The target is the E3 ubiquitin-protein ligase Topors from Percomorphaceae.

Target sequence: MSAIKVALQHSPKGGRHKTSKAMSAEVSPDSKCPICLDVFHNMSYLDRCLHKFCFRCILEWSKNKPECPLCKQPFRSIYHINSIYH

Starting antibody Fv, numbered sequentially along each chain: VH: EVQLLESGGGVVQPGGSLRLSCAASGFTLSDSRANWVRQAPGRGLEWVSAIAGSGGSTYYADSVKGRFTISRDNSKNTLYLQMNSLRAEDTAVYYCAKRQVTDSSGGGYNLSEYWGQGTLVTVSS VL: DIVMTQSPLSLPVTPGEPASISCRSSQSVLSSDGALLLDWYLQKPGQSPQLLIYLASNRASGVPDRFSGSGSGTDFTLKISRVEAEDVGVYYCMQGFDDLFTFGQGTRLEIK

Co-folded model of the target and the binder:
Amino acid sequence: MSAIKVALQHSPKGGRHKTSKAMSAEVSPDSKCPICLDVFHNMSYLDRCLHKFCFRCILEWSKNKPECPLCKQPFRSIYHINSIYH
Amino acid sequence: EVQLLESGGGVVQPGGSLRLSCAASGFTLSDSRANWVRQAPGRGLEWVSAIAGSGGSTYYADSVKGRFTISRDNSKNTLYLQMNSLRAEDTAVYYCAKRQVTDSSGGGYNLSEYWGQGTLVTVSS
Amino acid sequence: DIVMTQSPLSLPVTPGEPASISCRSSQSVLSSDGALLLDWYLQKPGQSPQLLIYLASNRASGVPDRFSGSGSGTDFTLKISRVEAEDVGVYYCMQGFDDLFTFGQGTRLEIK
């Protein structure tokens, strides 16, 4: 992760507007990581497009090409919700 | 060097049982979903079963539900498929497969999917 | 289950020609985040399947840029801009939208 910052993001009680979008209480039937096709593990989102991935998937992805796998928009930071997973 | 290696195939009579193994090396199997996919001779691919990385939720195709059980031993980095009440239509090459984000090249996307070479199960009537 | 339907099922091609394979799903494979959970695989003669395209349009690691994927909703296309001898095999589409994955029937690409 040489060029990418990883930041902890808490639950939405003090978060930014874009982080509160990711805090929907309802988990849809298609709540899965588009990279590994598994349920989200340590769900993370990108700093600009807010697309969601497993933390490990997007972390490994960022080592080669720091662009969103879905929209190709460059990203600099990965945010994830720490309090749910250790 | 990532590898998946299936074993445990063989010839069995209808109603019999077999346990397939898929040994993984070069990565951690429990990082994400792992799958069993089968291919009957001369036929197309059929997804059979999967186990989630976290939590270990299991999924089965309707054709095998209640007869097959997927499991994983993380200490051995090995995926299993216990196949009971085998039928002639279960005759196939069985593959294990897992998606992996890797540093494979400097010029492209870095997603791979690793497949074993398969193990043949023959259910003779 | 989501049914995946491919056409054509047999595709003879002269080397250097383009090739195009269609895949249609019985329901949308578009996630709420806008991901098209549609993959393409190639199984070369005597080999295990290999991932070619994921998320409808992204090439997997090591896949040549003559392979491209496109589509939306329920209709998807795999294109090979210039077929080479090494491209011979059976091509499958697969949906990963449902927990229960399903493959298309396969398209056999052959050199004529």
């Amino acid at each position: 992760m040489s060029a990418i910052k990883v930041a902890l993001q808490h639950s939405p009680k003090g978060g930014r507007h874009k982080t509160s979008k990711a805090m929907s209480a309802e988990v849809s039937p298609d709540s899965k990581c588009p990279i590994c096709l598994d349920v989200f593990h340590n769900m993370s989102y990108l700093d600009r497009c807010l697309h969601k991935f497993c933390f490990r998937c997007i972390l490994e992805w960022s080592k080669n090409k720091p662009e969103c796998p879905l929209c190709k928009q460059p990203f600099r930071s990965i945010y994830h919700i720490n309090s749910i997973y250790h | 060097e990532v590898q998946l290696l299936e074993s445990g195939g063989g010839v069995v009579q209808p109603g019999g049982s077999l346990r397939l193994s898929c040994a993984a090396s070069g990565f951690t199997l429990s990082d994400s979903r792992a799958n069993w996919v089968r291919q009957a001779p001369g036929r197309g691919l059929e997804w059979v079963s999967a186990i989630a990385g976290s939590g270990g939720s299991t999924y089965y195709a309707d054709s095998v539900k209640g007869r097959f059980t997927i499991s994983r031993d993380n200490s051995k980095n090995t995926l299993y498929l216990q196949m009971n009440s085998l039928r002639a239509e279960d005759t196939a090459v069985y593959y294990c497969a897992k998606r992996q984000v890797t540093d494979s090249s400097g010029g492209g996307y870095n997603l791979s999917e690793y497949w074993g070479q398969g193990t043949l199960v023959t259910v003779s009537s | 289950d989501i049914v995946m339907t491919q056409s054509p099922l047999s595709l003879p091609v002269t080397p250097g020609e383009p090739a195009s394979i269609s895949c249609r799903s019985s329901q949308s494979v578009l996630s709420s985040d806008g991901a098209l959970l549609l993959d393409w695989y190639l199984q070369k003669p005597g080999q295990s399947p290999q991932l070619l395209i994921y998320l409808a349009s992204n090439r997997a690691s090591g896949v040549p840029d003559r392979f491209s994927g496109s589509g939306s909703g329920t209709d998807f296309t795999l294109k090979i801009s210039r077929v080479e001898a090494e491209d011979v095999g059976v091509y499958y589409c697969m949906q990963g939208f449902d927990d229960l994955f399903t493959f298309g029937q396969g398209t056999r690409l052959e050199i004529k």

All structures and binding effects here are computed rather than measured, and they may be mistaken.

## Step 1: Light-chain CDR3

Light-chain Gly96 makes a backbone hydrogen bond to the target's Lys32. What happens when Gly96Leu adds a side chain?

Result: The edit is predicted to be damaging, so the starting design remains the baseline. Leu96 keeps the bond and meets target Leu37, but contacts with target Pro34, Cys36 and Arg56 are lost elsewhere. The added bulk may disturb how the antibody sits.

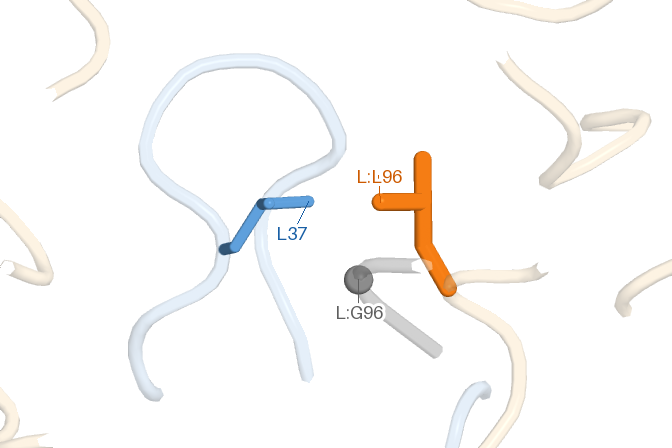
Light-chain Gly96Leu near target Leu37, with the old side chain gray, the new one orange and the target blue. Here and below, any dashes link polar atoms that lie close in one sampled model; the text follows the consensus of the predictions, so the two can differ.

## Step 2: Both CDR3 loops and light-chain CDR1

Heavy-chain Arg99 lies against target Cys36 and Leu37, and Asp103 grazes target Asn64. Light-chain Leu30 has no steady partner, while Phe97 bonds to target Lys32 through the backbone. How do heavy-chain Arg99Gly and Asp103Leu fare with light-chain Leu30Arg and Phe97Leu?

Result: The variant badly underperforms in silico and cannot be placed reliably on the target. Losing Arg99's packing may contribute, but the edits cannot be separated.

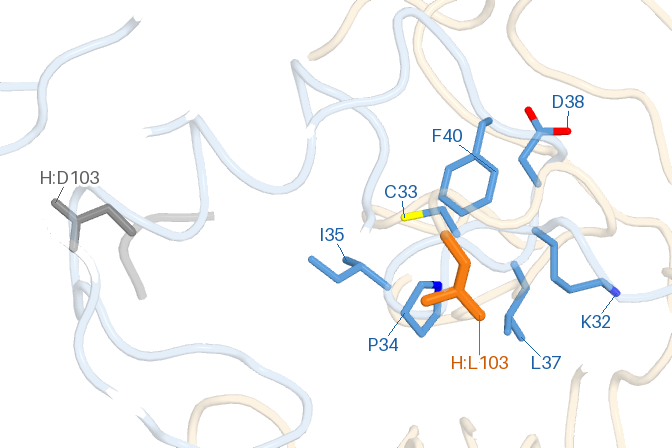
Heavy-chain Asp103Leu, laid onto the earlier pose, with target residues including Lys32, Pro34, Leu37 and Asp38.

## Step 3: Charges on both chains

Heavy-chain Arg33 contacts target Asp38 and sits near the like-charged target Lys32, while Gly108 brushes target Lys65. Light-chain Leu37 rests on target Pro34, and Met94 skims target Leu37. What follows from heavy-chain Arg33Tyr and Gly108Asp plus light-chain Leu37Met and Met94Arg?

Result: The predicted effect is negative, and the baseline stands. The modelled placement is too uncertain for contacts to explain why.

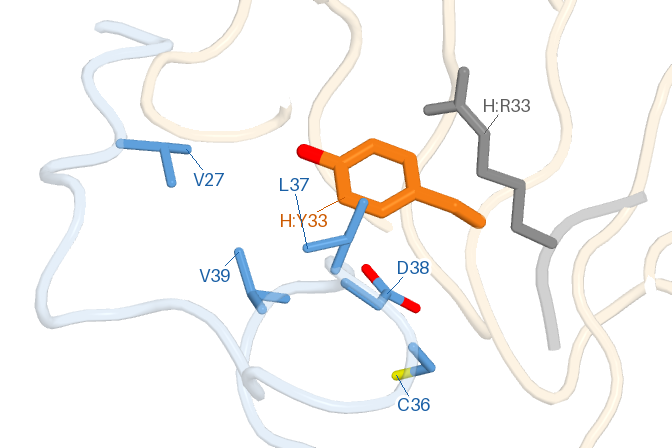
Heavy-chain Arg33Tyr with target Cys36, Leu37, Asp38 and Val39.

## Step 4: Heavy-chain CDR2

Heavy-chain Ala52 only just reaches target Asp38, and Ser57 has no stable contact. What do Ala52Ser and Ser57Lys do?

Result: The pair is predicted to be advantageous and enters the baseline. Ser52 grazes target Asp38 and Val39, and Lys57 leans on Val39, although heavy-chain Ser54 loses its hydrogen bond to target His41. Better coverage of Val39 may explain the gain.

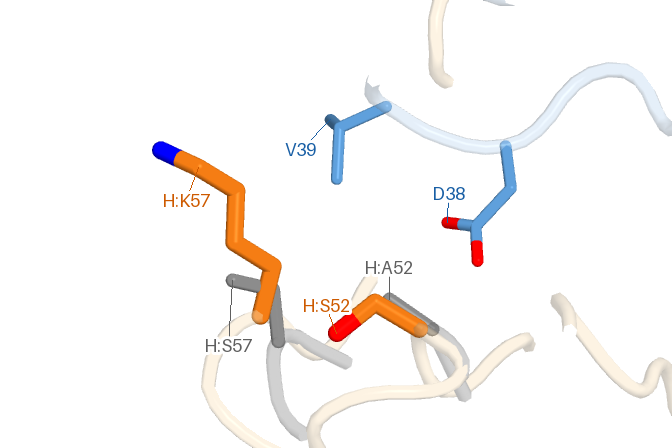
Heavy-chain Ala52Ser and Ser57Lys with target Asp38 and Val39.

## Step 5: Heavy-chain position 55

In the same loop, heavy-chain Gly55 makes no lasting target contact. Does Gly55Asp matter?

Result: This variant is expected to be a stronger binder and becomes the baseline. Asp55 itself only brushes target Val39, but heavy-chain Ser52 and Ser54 gain hydrogen bonds to target Asp38, and Ser54 also bonds to Val39's backbone. Aspartate probably acts indirectly, favoring a loop shape that positions its neighbors.

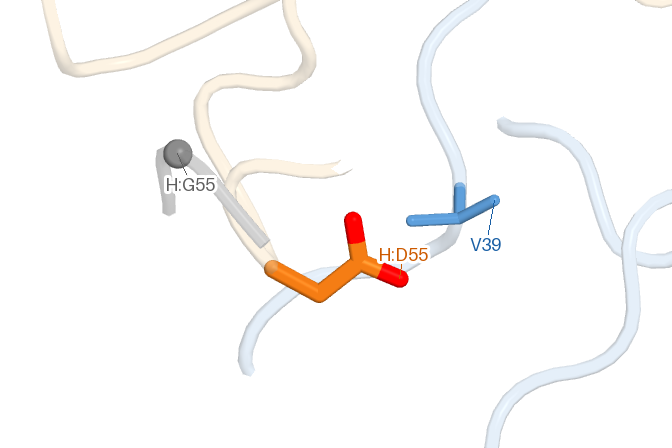
Heavy-chain Gly55Asp near target Val39, with the old binder laid onto the new pose.

## Step 6: Four loops at once

Heavy-chain Gly53 and light-chain Asp98 make backbone bonds to target Asp38 and Lys32, respectively. Heavy-chain Asp103 grazes target Asn64, and light-chain Leu37 covers target Pro34. What comes of heavy-chain Gly53Leu and Asp103Ile with light-chain Leu37His and Asp98Leu?

Result: The set is predicted to be very harmful and is dropped. Both backbone bonds survive and Ile103 meets Asn64, but His37 leaves Pro34 and makes only glancing contacts. That lost nonpolar packing is one possible cause.

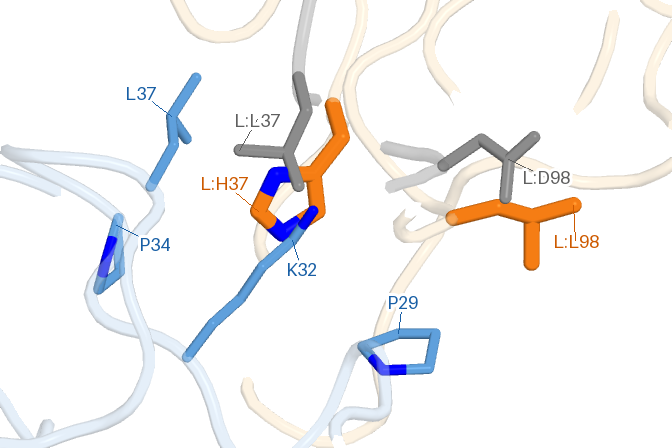
Light-chain Leu37His and Asp98Leu with target Pro29, Lys32, Pro34 and Leu37.

## Step 7: Heavy-chain loops and light-chain position 96

Heavy-chain Asp55 and Asp103 lightly touch target Val39 and Asn64, respectively, while Asn110 contacts Asn64 and bonds to target Trp61's backbone. Light-chain Gly96 bonds to target Lys32. How do heavy-chain Asp55Gly, Asp103Tyr and Asn110Pro combine with light-chain Gly96Asn?

Result: Together they underperform in silico. Tyr103 meets Asn64 and Asn96 reaches target Leu37, but Pro110, lacking a hydrogen-bond donor, loses the Trp61 bond. The Asp38 bonds gained in step 5 also vanish, consistent with Asp55 supporting its loop.

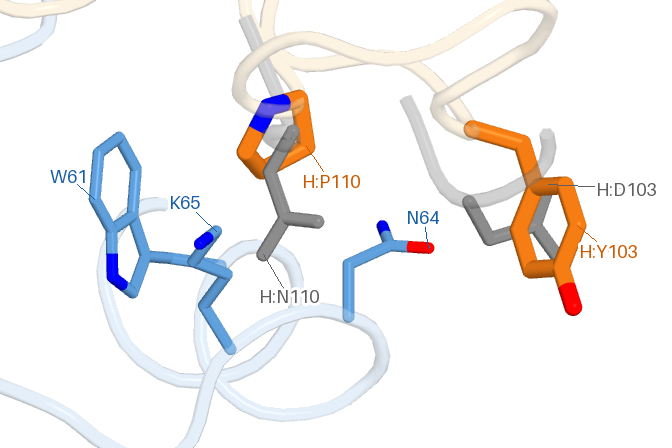
Heavy-chain Asn110Pro and Asp103Tyr with target Trp61, Asn64 and Lys65.

## Step 8: Light-chain position 101

Light-chain Phe101, in CDR3, presses against target Leu37. What does the single hydroxyl added by Phe101Tyr change?

Result: The predicted effect is strongly negative, so phenylalanine stays. Tyr101 still contacts Leu37, while light-chain Asp33 loses a bond to target Lys52's backbone. The contacts hardly explain so large a penalty; perhaps the hydroxyl is buried without a partner.

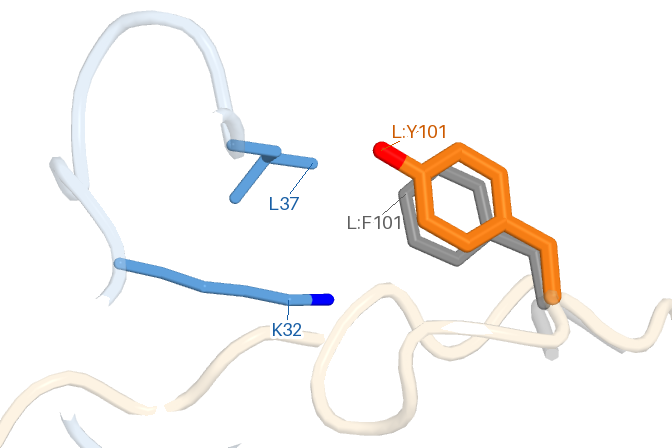
Light-chain Phe101Tyr with target Lys32 and Leu37.

## Step 9: Light-chain CDR1 and CDR3

Light-chain Leu37 sits on target Pro34. Phe97 and Asp98 make backbone bonds to target Lys32, which Asp99 just reaches. Where do light-chain Leu37Phe, Phe97Tyr, Asp98Gly and Asp99Ser lead?

Result: The combination outperforms the baseline in silico and replaces it. Phe37 spans target Pro29, Pro34 and Leu37. Tyr97 trades its Lys32 bond for contact with Pro29, Gly98 keeps its bond, and Ser99 meets target Val27. Aromatic rings pack well against prolines, so broader nonpolar contact is a plausible reason, though the four edits share the credit.

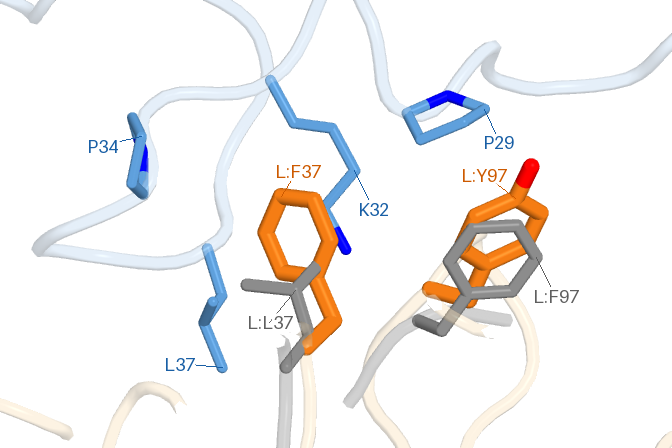
Light-chain Leu37Phe and Phe97Tyr with target Pro29, Lys32, Pro34 and Leu37.

## Step 10: Heavy-chain CDR1

Heavy-chain Ser32 touches target Cys36. What is the effect of introducing a negative charge with Ser32Asp?

Result: The edit is predicted to be tolerated, with no clear gain, and is not kept. Asp32 exchanges the Cys36 contact for a salt bridge to target Arg56. Heavy-chain Asp31 already pairs with that arginine, so a second acid may add little.

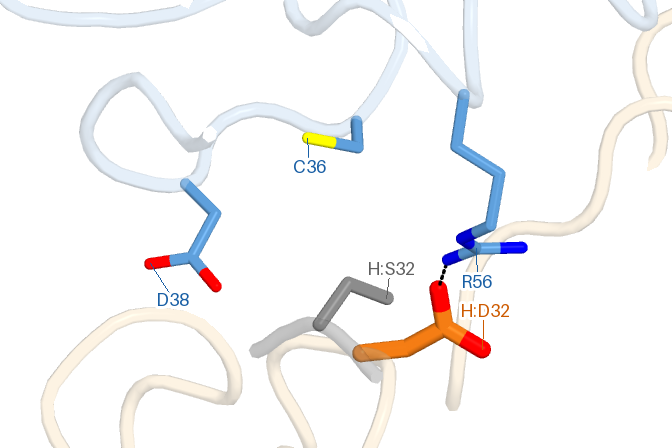
Heavy-chain Ser32Asp with target Cys36, Asp38 and Arg56.

## Step 11: Heavy-chain CDR3 and light-chain CDR2

Heavy-chain Leu111 skims target Ile35, and light-chain Leu55 lies on target Pro34. How does heavy-chain Leu111Tyr fare with light-chain Leu55Glu?

Result: A much weaker binder is expected. Tyr111 rests on Ile35 and bonds to its backbone, but Glu55 puts a charge against nonpolar Pro34, and heavy-chain packing against target Arg56 and Asn64 diminishes. Either the charge or the larger ring could be responsible.

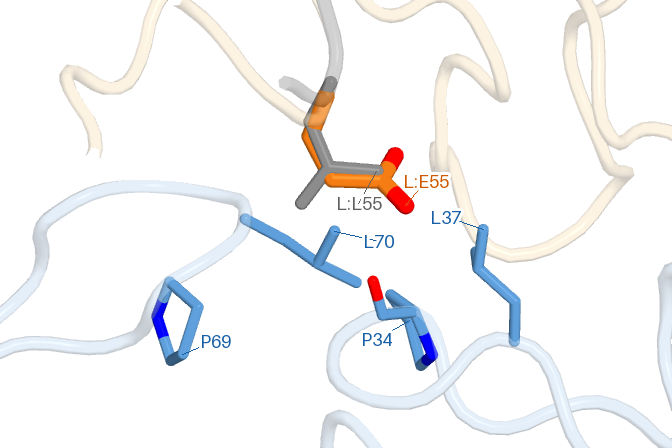
Light-chain Leu55Glu with target Pro34, Leu37, Pro69 and Leu70.

## Step 12: Heavy-chain positions 32 and 53

Heavy-chain Ser32 contacts target Cys36, and Gly53 makes a backbone bond to target Asp38. What if Ser32Asp is paired with Gly53Ala?

Result: The pair is predicted to be harmless but no better, leaving the baseline unchanged. Ala53 preserves the bond, suggesting that a methyl group fits. Asp32 pairs with target Arg56 while heavy-chain Asp31 lets go, apparently swapping one salt bridge for another.

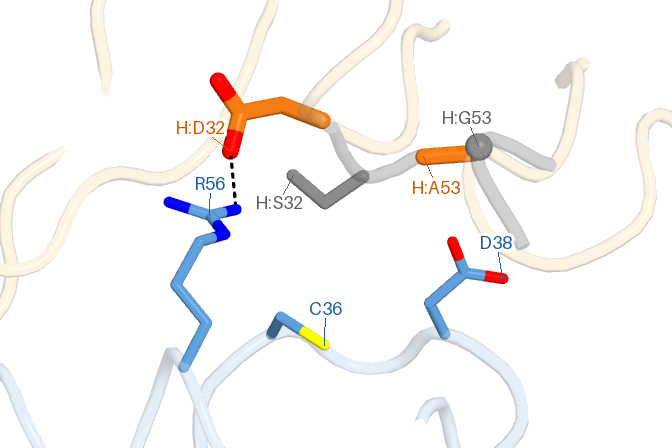
Heavy-chain Ser32Asp and Gly53Ala with target Cys36, Asp38 and Arg56.

## Step 13: Around target Val27 and Lys72

Heavy-chain Tyr59 and light-chain Ser99 both touch target Val27. Light-chain Asn58 hydrogen-bonds to target Lys72, and Tyr97 covers target Pro29. What do heavy-chain Tyr59Ala and light-chain Asn58Leu, Tyr97His and Ser99Thr bring?

Result: The set is predicted to be damaging and is discarded. His97 retains Pro29, and Thr99 bonds to the backbone of target Ala25 and Val27. However, Ala59 loses contact, and Leu58 trades the Lys72 bond for target Pro69. These losses may outweigh the new bonds.

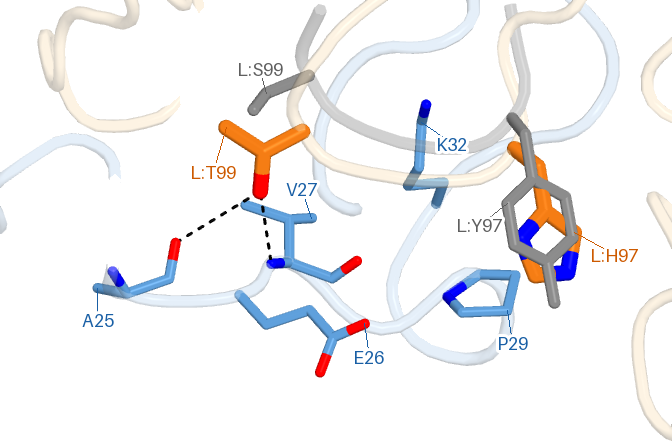
Light-chain Ser99Thr and Tyr97His with target Ala25, Val27 and Pro29.

## Step 14: Heavy-chain CDR2 and two light-chain sites

Heavy-chain Ser52 and Gly53 both bond to target Asp38. Light-chain Asn58 bonds to target Lys72, and Phe101 meets target Leu37. What happens with heavy-chain Ser52Asp and Gly53Glu plus light-chain Asn58Ser and Phe101Tyr?

Result: This variant underperforms severely in silico. Glu53 keeps its backbone bond, but Asp52 brings a like charge close to Asp38, and Ser58 scarcely reaches Lys72. Repulsion is plausible, although Phe101Tyr alone carries a large predicted penalty in step 8.

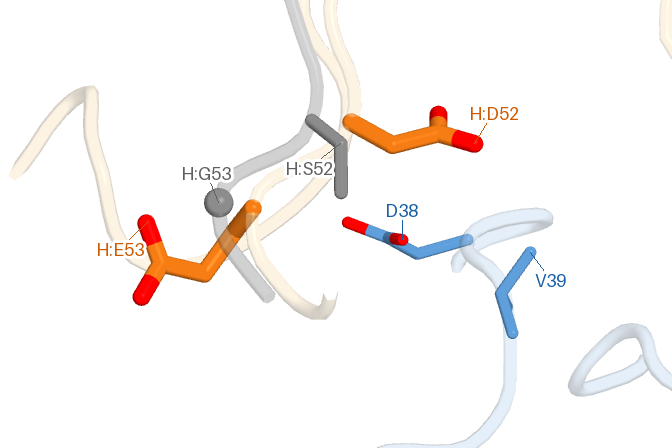
Heavy-chain Ser52Asp and Gly53Glu with target Asp38 and Val39.

## Step 15: Light-chain positions 33 and 98

Light-chain Asp33 lies against target His51 with a backbone bond, and Gly98 bonds to target Lys32. How does the interface respond to Asp33Trp and Gly98Phe?

Result: The edits are predicted to be highly damaging. Trp33 leaves His51 for target Asp30, Pro34 and Leu70, and Phe98 reaches target Glu26. Meanwhile light-chain Phe37 loses target Pro29, and Ser99 loses target Val27. The new rings seem to displace existing packing.

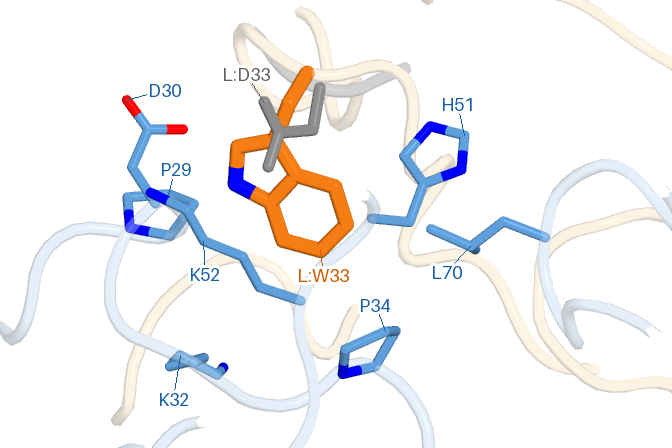
Light-chain Asp33Trp with target Asp30, Pro34, His51 and Leu70, the old binder laid onto the new pose.

## Step 16: Light-chain position 37

Light-chain Phe37 contacts target Pro29, Pro34 and Leu37. What does Phe37Arg do here?

Result: Arginine is predicted to be harmful, so Phe37 stays. Arg37 bonds to the backbone of target Pro29 and Lys32 but gives up the ring's packing. Hydrogen bonds appear a poor substitute for covering this nonpolar patch.

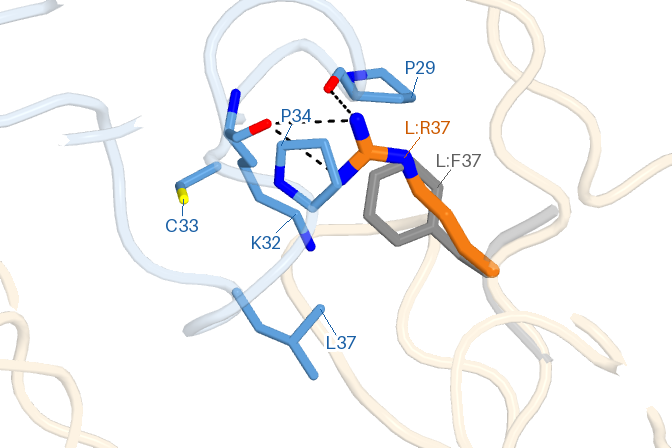
Light-chain Phe37Arg with target Pro29, Lys32, Pro34 and Leu37.

## Step 17: Two light-chain valines

Light-chain Phe37 covers target Pro29, Pro34 and Leu37, while Gly96 bonds to target Lys32. What follows from Phe37Val with Gly96Val?

Result: The predicted effect is sharply negative. Both valines touch target Leu37, but the proline contacts and Lys32 bond disappear, and the antibody shifts on the target. Valine is probably too short at position 37 and may crowd position 96.

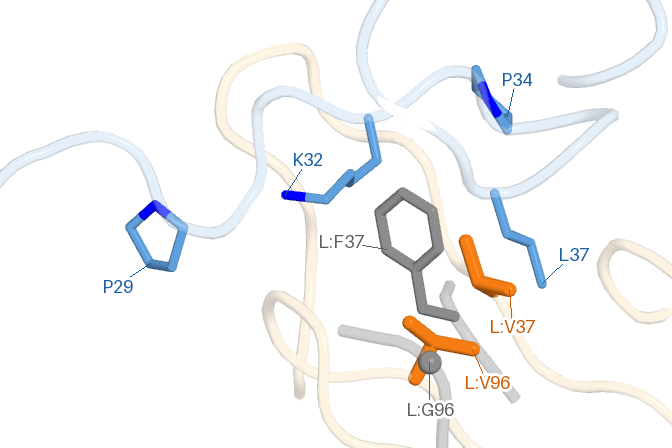
Light-chain Phe37Val and Gly96Val with target Pro29, Lys32, Pro34 and Leu37.

## Step 18: Heavy-chain position 52 and light-chain position 97

Heavy-chain Ser52 hydrogen-bonds to target Asp38, and light-chain Tyr97 rests on target Pro29. How does heavy-chain Ser52Tyr fare with light-chain Tyr97Asn?

Result: The variant is expected to be a far weaker binder. Tyr52 touches target Val27, Asp38 and Val39 but loses the hydrogen bond, while Asn97 offers Pro29 a smaller, polar surface. Either change could be costly.

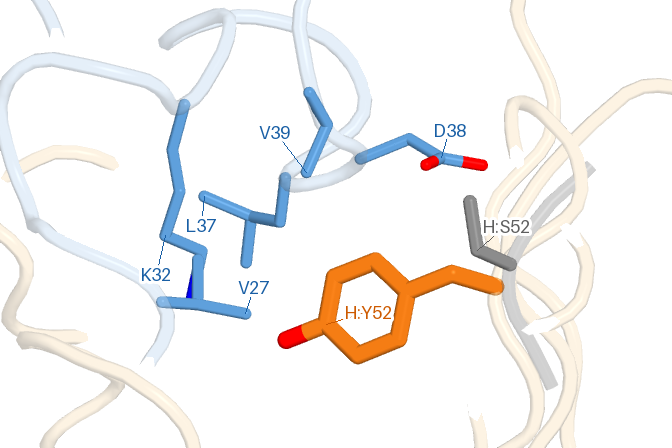
Heavy-chain Ser52Tyr with target Val27, Asp38 and Val39.

## What the predictions favor

The best design comes from step 9, carrying heavy-chain Ala52Ser, Gly55Asp and Ser57Lys with light-chain Leu37Phe, Phe97Tyr, Asp98Gly and Asp99Ser. It far outperforms the start in silico, with a confidently modelled interface.

Final sequence: VH: EVQLLESGGGVVQPGGSLRLSCAASGFTLSDSRANWVRQAPGRGLEWVSAISGSDGKTYYADSVKGRFTISRDNSKNTLYLQMNSLRAEDTAVYYCAKRQVTDSSGGGYNLSEYWGQGTLVTVSS VL: DIVMTQSPLSLPVTPGEPASISCRSSQSVLSSDGALFLDWYLQKPGQSPQLLIYLASNRASGVPDRFSGSGSGTDFTLKISRVEAEDVGVYYCMQGYGSLFTFGQGTRLEIK

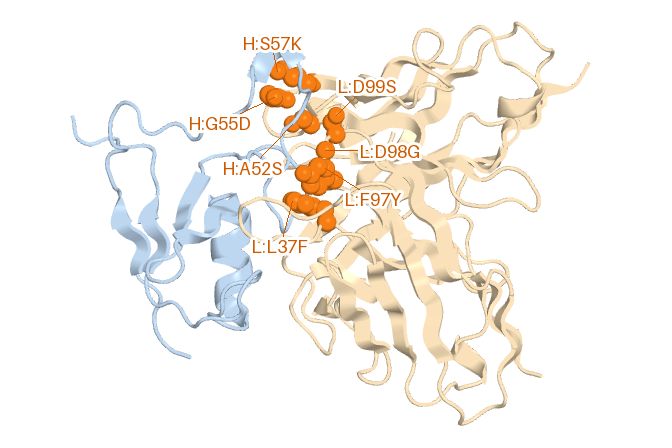
The whole final complex, with the target pale blue, the binder pale orange and side chains that differ from the start as orange spheres.

The predictions favor nonpolar coverage of target Pro29, Pro34 and Leu37, supplied by light-chain Phe37, Leu55, Tyr97 and Phe101. Light-chain Gly96 and Gly98 add backbone bonds to target Lys32. Around target Asp38, they favor small, uncharged residues at heavy-chain positions 52 to 54, apparently supported by Asp55. One acid, heavy-chain Asp31, seems enough for target Arg56, while heavy-chain Tyr109 and light-chain Tyr54 cover target Trp61.

The clearest things to avoid are tyrosine at light-chain position 101, arginine at light-chain 37 and leucine at light-chain 96. Combined edits also caution against acids facing target Asp38 or Pro34, and against bulky rings that gain contacts by displacing existing ones.